Edits to a minibinder against a beta-lactamase hydrolase-like protein

The target is a beta-lactamase hydrolase-like protein phosphatase-like domain-containing protein from Gammaproteobacteria, possibly just one domain of it.

Target sequence: MKMWMALLVVLVAPLSWGANEMFAENRYVGGQPSAADLQRLAASGVRHVINLRPAAEQAGYDESAAVTAEGMQYHNLPVAGAADISFANAQALDALLADIGDEPVLLHCASGNRVGALMALRAAMQGQDDESAIAEGRRWGMTRLEPVVRQRLQEQDCLIAMKSPC

Starting minibinder: MSPLEEFEEFLEELKRRYERDSSLGMLVEYLLRRLEESFREELEEPRSPEEEERLAREYEERAEAAVERAEREVRQ

The predicted pose of the binder on its target:
Amino acid sequence: MKMWMALLVVLVAPLSWGANEMFAENRYVGGQPSAADLQRLAASGVRHVINLRPAAEQAGYDESAAVTAEGMQYHNLPVAGAADISFANAQALDALLADIGDEPVLLHCASGNRVGALMALRAAMQGQDDESAIAEGRRWGMTRLEPVVRQRLQEQDCLIAMKSPC
Amino acid sequence: MSPLEEFEEFLEELKRRYERDSSLGMLVEYLLRRLEESFREELEEPRSPEEEERLAREYEERAEAAVERAEREVRQ
Repeated sequence: MKMWMALLVVLVAPLSWGANEMFAENRYVGGQPSAADLQRLAASGVRHVINLRPAAEQAGYDESAAVTAEGMQYHNLPVAGAADISFANAQALDALLADIGDEPVLLHCASGNRVGALMALRAAMQGQDDESAIAEGRRWGMTRLEPVVRQRLQEQDCLIAMKSPC
Repeated sequence: MSPLEEFEEFLEELKRRYERDSSLGMLVEYLLRRLEESFREELEEPRSPEEEERLAREYEERAEAAVERAEREVRQ
């Protein structure tokens, strides 16, 4: 009888973890954390939470209070939907990140999609070309909002160039 | 100085006004960079000096309008 059992273990890990894994140096990204997730993140050294969900988008608990109880700072930048995927909100997100500096931070919304969309617009403003900016947004969790981001990029070029009807 | 050089100097002054503004600085620089690229493309076609000057003034107005629009959007 052949013993090949050692290989099984490898493929258990994809997305079996809850939301909010470390994405990059001092940056965590994902969907809505539970209160238990916030405790683990604080214990791992996270010091800030940036929540893109509007207050009306209930999380089932008082996230601000839970974040503060763990000794972290809570920031809310409400992004309700496609209309709020804007350069102004990407600028506001950048300003929050600049204030936080290198301190560990979780960025989240319901699924991470809105975080990724704003990070794409931020990358474009930082000088990346549109396709590189879109790729950065996908790295941060952008999925179904990619067409919205492409539309925002195109709208800005149209308004500035004034070569065609906008 | 050429109309392009005057326009570039105008943009640099406008950028400096916002360069330490953490709420607008990155957006303003992005908009003005895209606008400068658009102006350079317009100048690829032959134009008289008077036409270039007129275009430069038009683009200065567009730059100010773009910054004003950005300020309104950020302020909400």

All structures and outcomes here are computed predictions, and none has been measured.

The first mutant carries the binder edits E41F and E73I, and it comes out far behind the starting design in the prediction. E41, in the second helix, has no lasting contact with the target, while E73, in the third, rests against target A88. Both acids become hydrophobic, and the model can no longer place the binder reliably. The starting design remains the current lead.

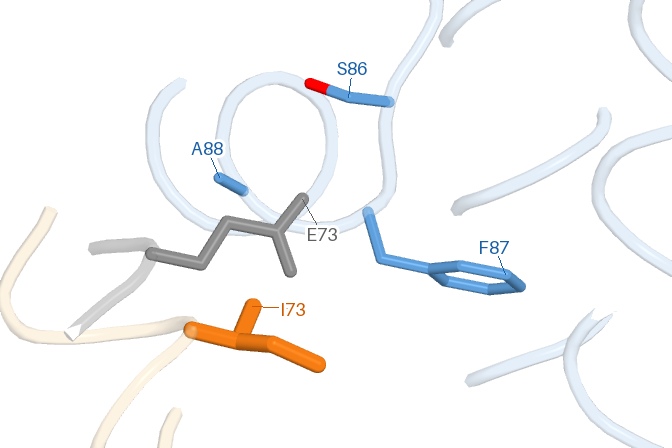
E73I near target S86, F87 and A88, with the old side chain in gray, the new one in orange and target residues in blue. Throughout, dashed lines are the polar contacts of just the one model drawn; only those that persist from model to model count as bonds in the text.

M26S, L31K and L35M together are predicted to diminish binding. In the second helix, M26 lies against target Q91, D94 and M125, L31 meets target Q156, and L35 touches target I160. The mutant's placement is uncertain, but a small serine and a charged lysine plausibly remove useful nonpolar contact.

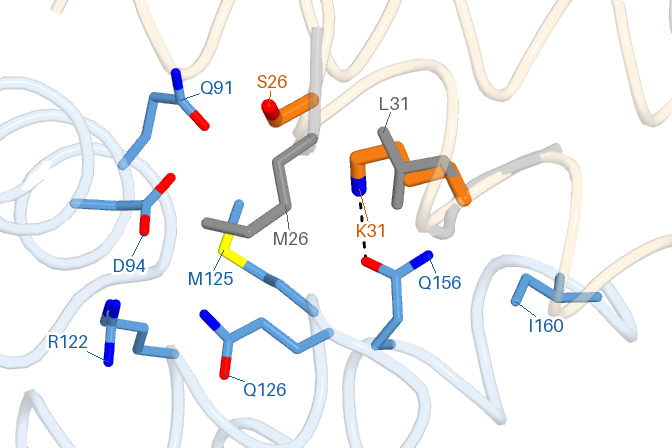
M26S and L31K with target Q91, D94, M125, Q156 and I160.

With Y30F and E42F, the modelled interaction gets much weaker. The binder's Y30 sits against target F87, A124 and M125, whereas E42 only grazes target K163. Phenylalanine keeps the tyrosine ring but drops its hydroxyl. With two edits and no dependable model of the complex, the hydroxyl's role stays open.

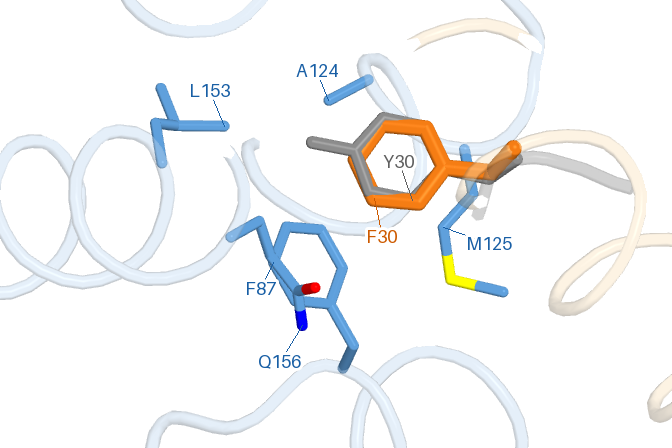
Y30F with target F87, A124 and M125.

The pair E42F and E73N is computed to be strongly unfavorable. Asparagine shortens and neutralizes the side chain beside target A88, and the binding position becomes unclear. E42F also appears in the previous mutant, so it could be a shared cause, though it is not isolated in either.

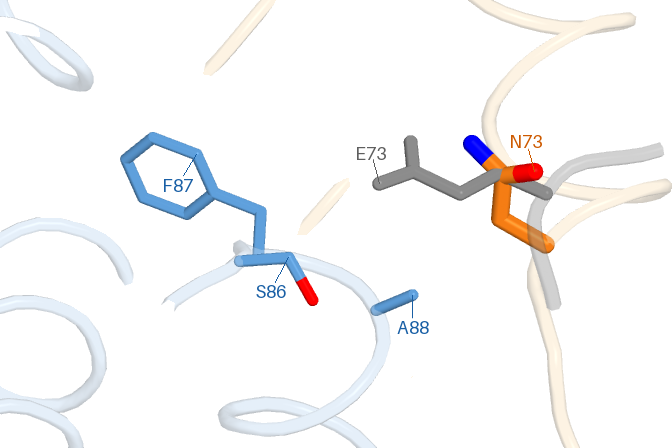
E73N beside target S86, F87 and A88.

A mutant with R33K, S38W and E42W is predicted to bind far worse. The binder's R33 hydrogen-bonds to the backbone of target A124, while S38 and E42 have little contact. No reliable complex emerges. Lysine keeps the charge but may not reproduce arginine's reach and bonding geometry, and the bulky tryptophans could also be responsible.

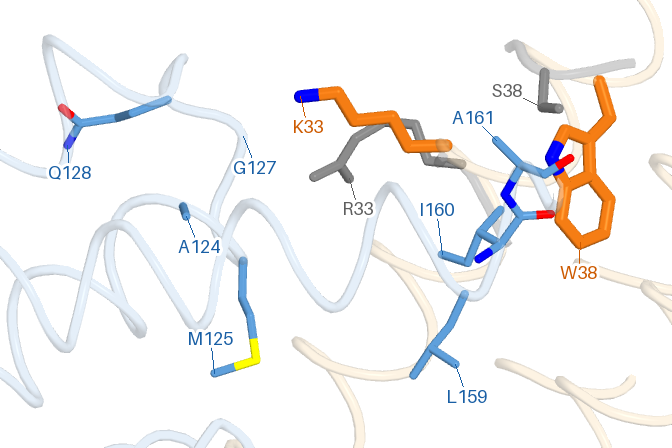
R33K and S38W laid onto the earlier design's pose, with target A124, M125, I160 and A161.

M26Y with L35I falls far behind in the prediction, and the binder's position is again uncertain. A rigid aromatic ring may fit poorly where methionine lies among target Q91, D94 and M125. Isoleucine, which branches close to the backbone, might also meet target I160 less comfortably than leucine.

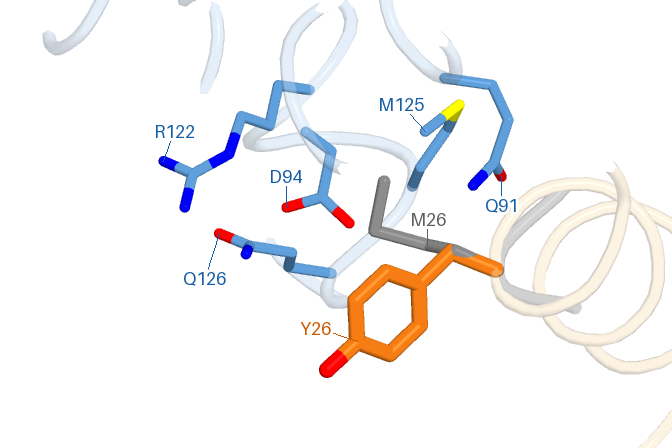
M26Y with target Q91, D94 and M125.

Combining S22F, L27I and R33E is predicted to diminish binding sharply. The binder's S22, in a loop, and L27, in the second helix, both form backbone hydrogen bonds with target Q91, and L27 also touches target F87 and M125. The new arrangement is unresolved. One suspect is R33E, since charged glutamate cannot donate a hydrogen bond to the target backbone as arginine does.

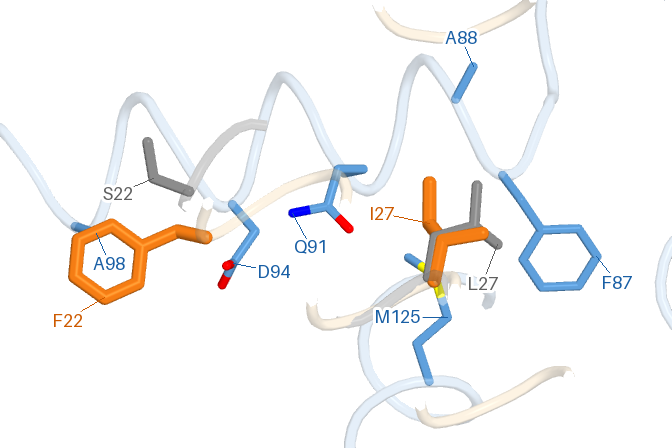
L27I and S22F laid onto the earlier design's pose, with target F87, Q91 and M125.

L24K and L27M leave predicted binding about the same. Binder loop position 24 merely brushes target Q91 before and after, and methionine keeps leucine's contacts with target F87 and M125. Backbone hydrogen bonds from binder positions 22, 26 and 27 to target Q91 disappear, while the binder's Y30 and R69 pick up target Q156. These changes may offset each other, and the edits are not kept.

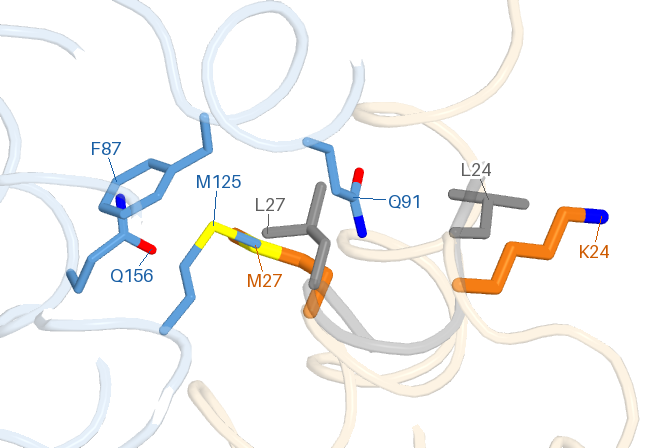
L27M and L24K with target F87, Q91, M125 and Q156.

The modelled interaction gets weaker with L27F, Y30H and L35M. The first two edits alter side chains that share target F87 and M125, and the third alters a contact with target I160. A larger ring at 27 or a smaller, more polar one at 30 could disturb that hydrophobic cluster, but the model is too uncertain to show it.

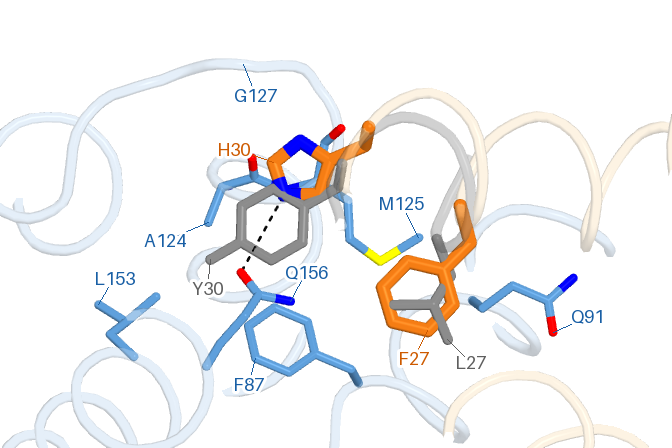
Y30H and L27F with target F87, A124 and M125.

S23R with L27I makes no appreciable difference in the prediction. Binder loop position 23 still only skims target Q91. I27 keeps the backbone bond to that glutamine and lies against it and target F87, giving up target M125, while the binder's Y30 gains target Q156. Isoleucine therefore seems tolerated, pointing to S22F or R33E in the earlier loss. The starting design stays the current lead.

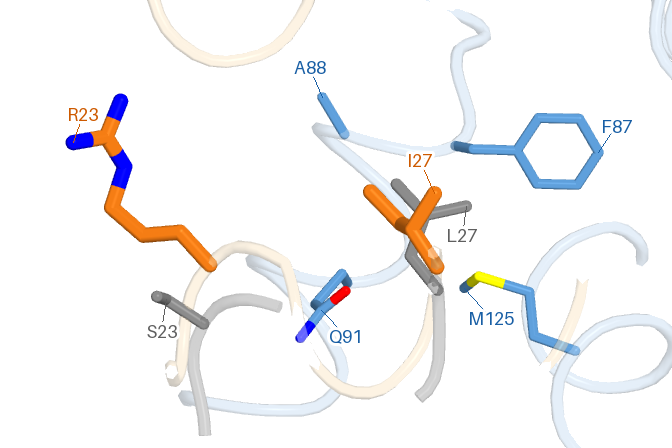
L27I and S23R with target F87, A88, Q91 and M125.

Y30F, L35M and E73N are computed to be unfavorable together. They alter the side chains facing target F87, I160 and A88, respectively, and leave no trustworthy arrangement to inspect. Each has appeared in another losing mutant, so even these modest changes cannot be cleared or blamed individually.

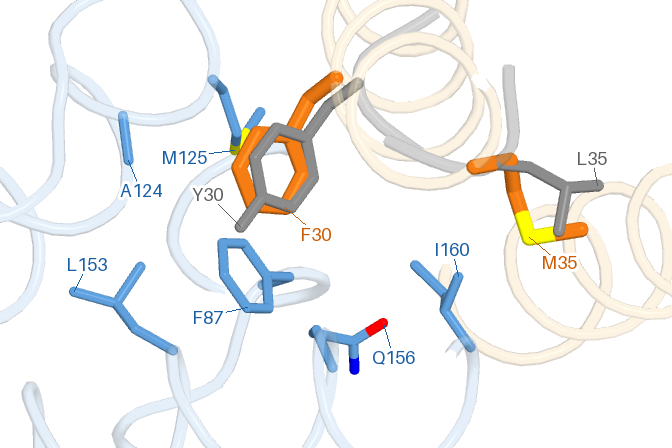
Y30F and L35M with target F87, A124, M125 and I160.

R34W plus Y59F is predicted to bind much worse. The binder's R34 forms a salt bridge with target D157 and rests against target I160, while Y59, in the third helix, makes no regular contact. The mutant cannot be placed with confidence, but tryptophan has no charge to pair with the aspartate, making that loss a likely contributor.

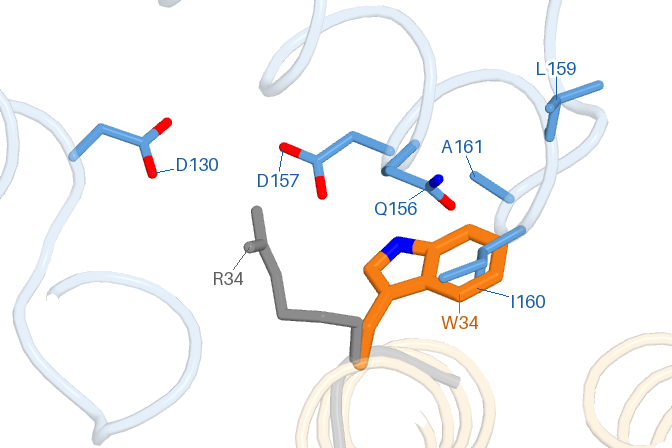
R34W laid onto the earlier design's pose, with target D157 and I160.

Y30N and R62F come out far behind in the prediction. Asparagine removes the ring that covers target F87, A124 and M125. In the third helix, R62 touches target M162 and hydrogen-bonds to the backbone of target A161, which a phenylalanine side chain cannot do. Either loss might explain why the model finds no convincing fit.

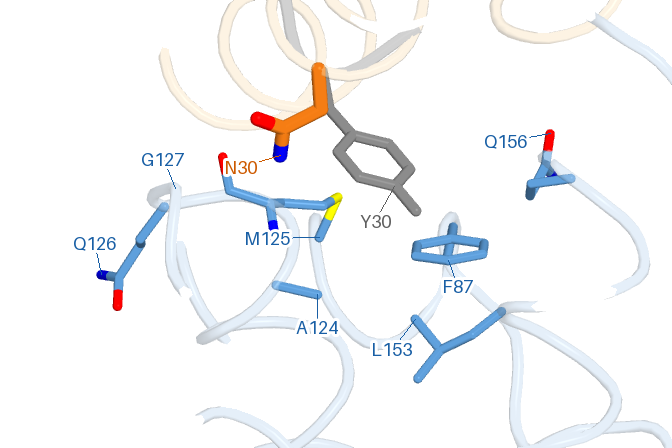
Y30N laid onto the earlier design's pose, with target F87, A124 and M125.

L27I with L31P is predicted to boost binding. I27 keeps the backbone bond to target Q91 and now lies against target F87, A88, Q91 and M125. P31 meets target I160, where leucine met target Q156, and the binder's Y30 reaches that glutamine. Binder S23 takes over from S22 in bonding to target Q91, E73 gains a hydrogen bond to the backbone of target F87, and V74 leaves target A88.

Proline often disrupts a helix, but here its compact ring may let the neighboring side chains settle differently. L27I gave no gain alongside S23R, which hints that proline matters, although it is never tested alone. This mutant becomes the current lead.

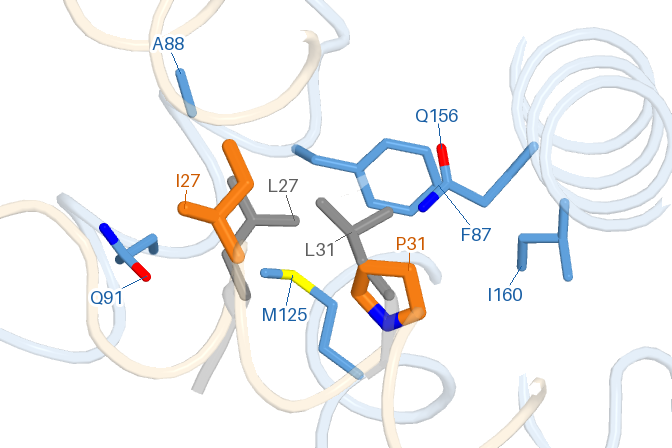
L27I and L31P with target F87, A88, Q91, M125 and I160.

Adding L24V and E61A makes the modelled interaction far weaker than that of the current lead. The binder's L24 has only a glancing contact with target Q91, and E61, in the third helix, has none that persists. The binder loses its well-defined placement, a result these contacts do not explain.

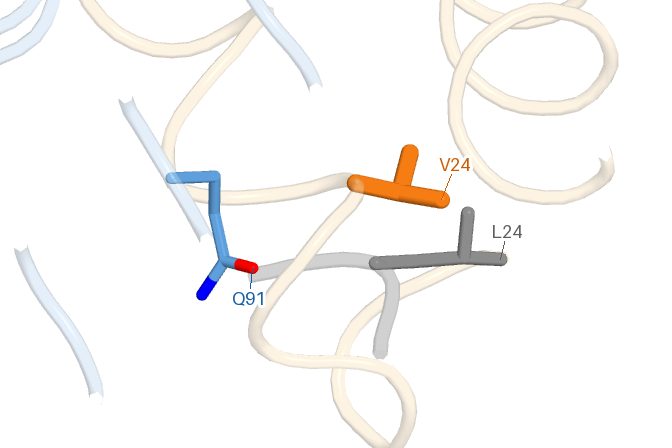
L24V near target Q91.

R33L with E73W is computed to be highly unfavorable. In the current lead, R33 hydrogen-bonds to the backbone of target M125, and E73 to the backbone of target F87 and A88. The mutant's position is unsettled. Leucine's side chain cannot hydrogen-bond, and tryptophan cannot accept bonds as glutamate does, so lost polar contacts are a reasonable guess.

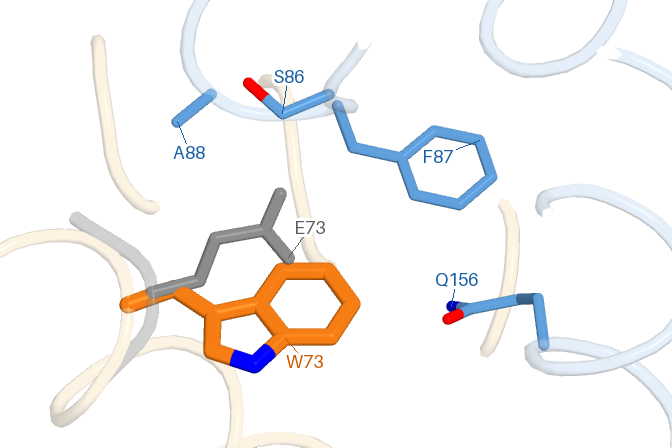
E73W laid onto the earlier design's pose, with target S86, F87 and A88.

The mutant with L11V, M26L and E42R comes out ahead in the prediction. L26 keeps the backbone bond to target Q91 and the contacts with target D94 and M125, and adds target Q126. Leucine may supply the medium-sized nonpolar shape that serine and tyrosine lack. Position 11, in the first helix, and position 42 make no sustained contact before or after, but indirect effects cannot be excluded. The gain comes despite lost hydrogen bonds from the binder's S23 and E73, and all three edits join the current lead.

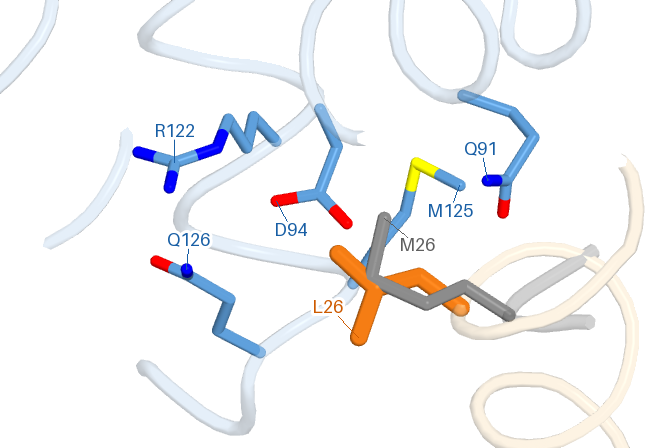
M26L with target Q91, D94, M125 and Q126.

With G25K and E44R, both in the second helix, the design is predicted to bind better. G25 has a backbone hydrogen bond to target Q91, which K25 only brushes, and position 44 stays out of regular contact. Elsewhere, the binder's S22 gains target A95, R33 gains a bond to the backbone of target A124, and I27 leaves target A88. The edited residues' own contacts do not account for the gain, though lysine may steady the helix better than glycine. Both edits are kept.

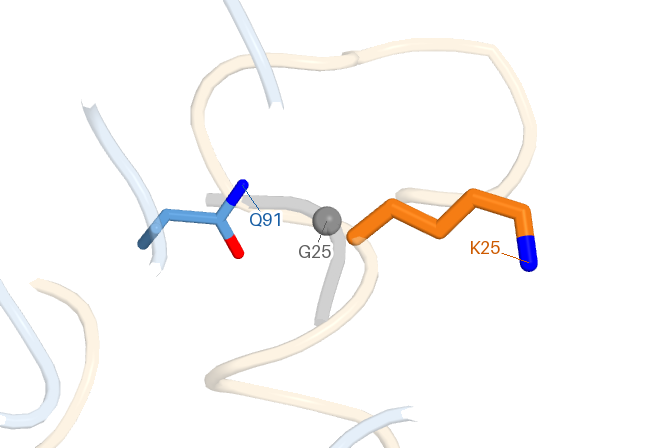
G25K near target Q91.

This last mutant is the best overall and is predicted to bind far better than the start, with a confidently modelled interface. It carries L11V, G25K, M26L, L27I, L31P, E42R and E44R.

Final minibinder: MSPLEEFEEFVEELKRRYERDSSLKLIVEYPLRRLEESFRERLREPRSPEEEERLAREYEERAEAAVERAEREVRQ

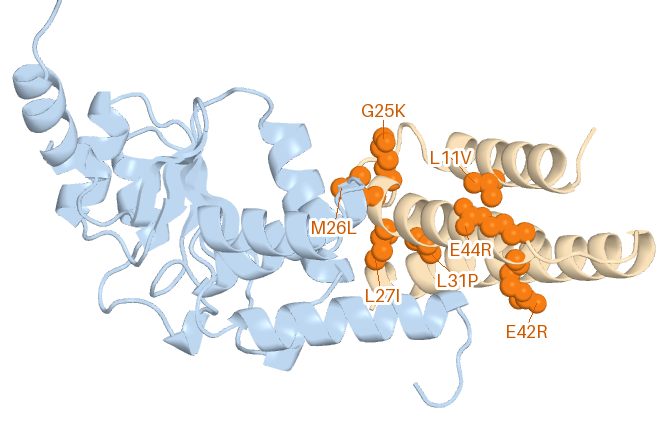
The final complex, with the target in pale blue, the binder in pale orange and side chains that differ from the start as orange spheres.

For this target, the predictions favor a binder helix with nonpolar side chains covering target F87 and M125. That means medium-sized aliphatic residues such as leucine at binder position 26 and isoleucine at 27, with tyrosine at 30 also reaching target A124 and Q156. Backbone hydrogen bonds from binder positions 22, 26 and 27 engage target Q91, while P31 and L35 supply nonpolar contact with target I160.

Around that core, the predictions favor keeping arginine at binder position 33 for the backbone of target A124 and M125, at 34 for the salt bridge with target D157, and at 62 for the backbone of target A161. The binder's R69 and E73 add contacts with target L159 and A88.

The changes to avoid are those that recur in, or plausibly explain, the predicted losses: replacing binder Y30, L35, E73 or the arginines at 33, 34 and 62, putting serine or tyrosine at 26, and adding aromatic bulk at 42. Because every mutant combines edits, these preferences rest on combinations, and each single substitution remains an inference.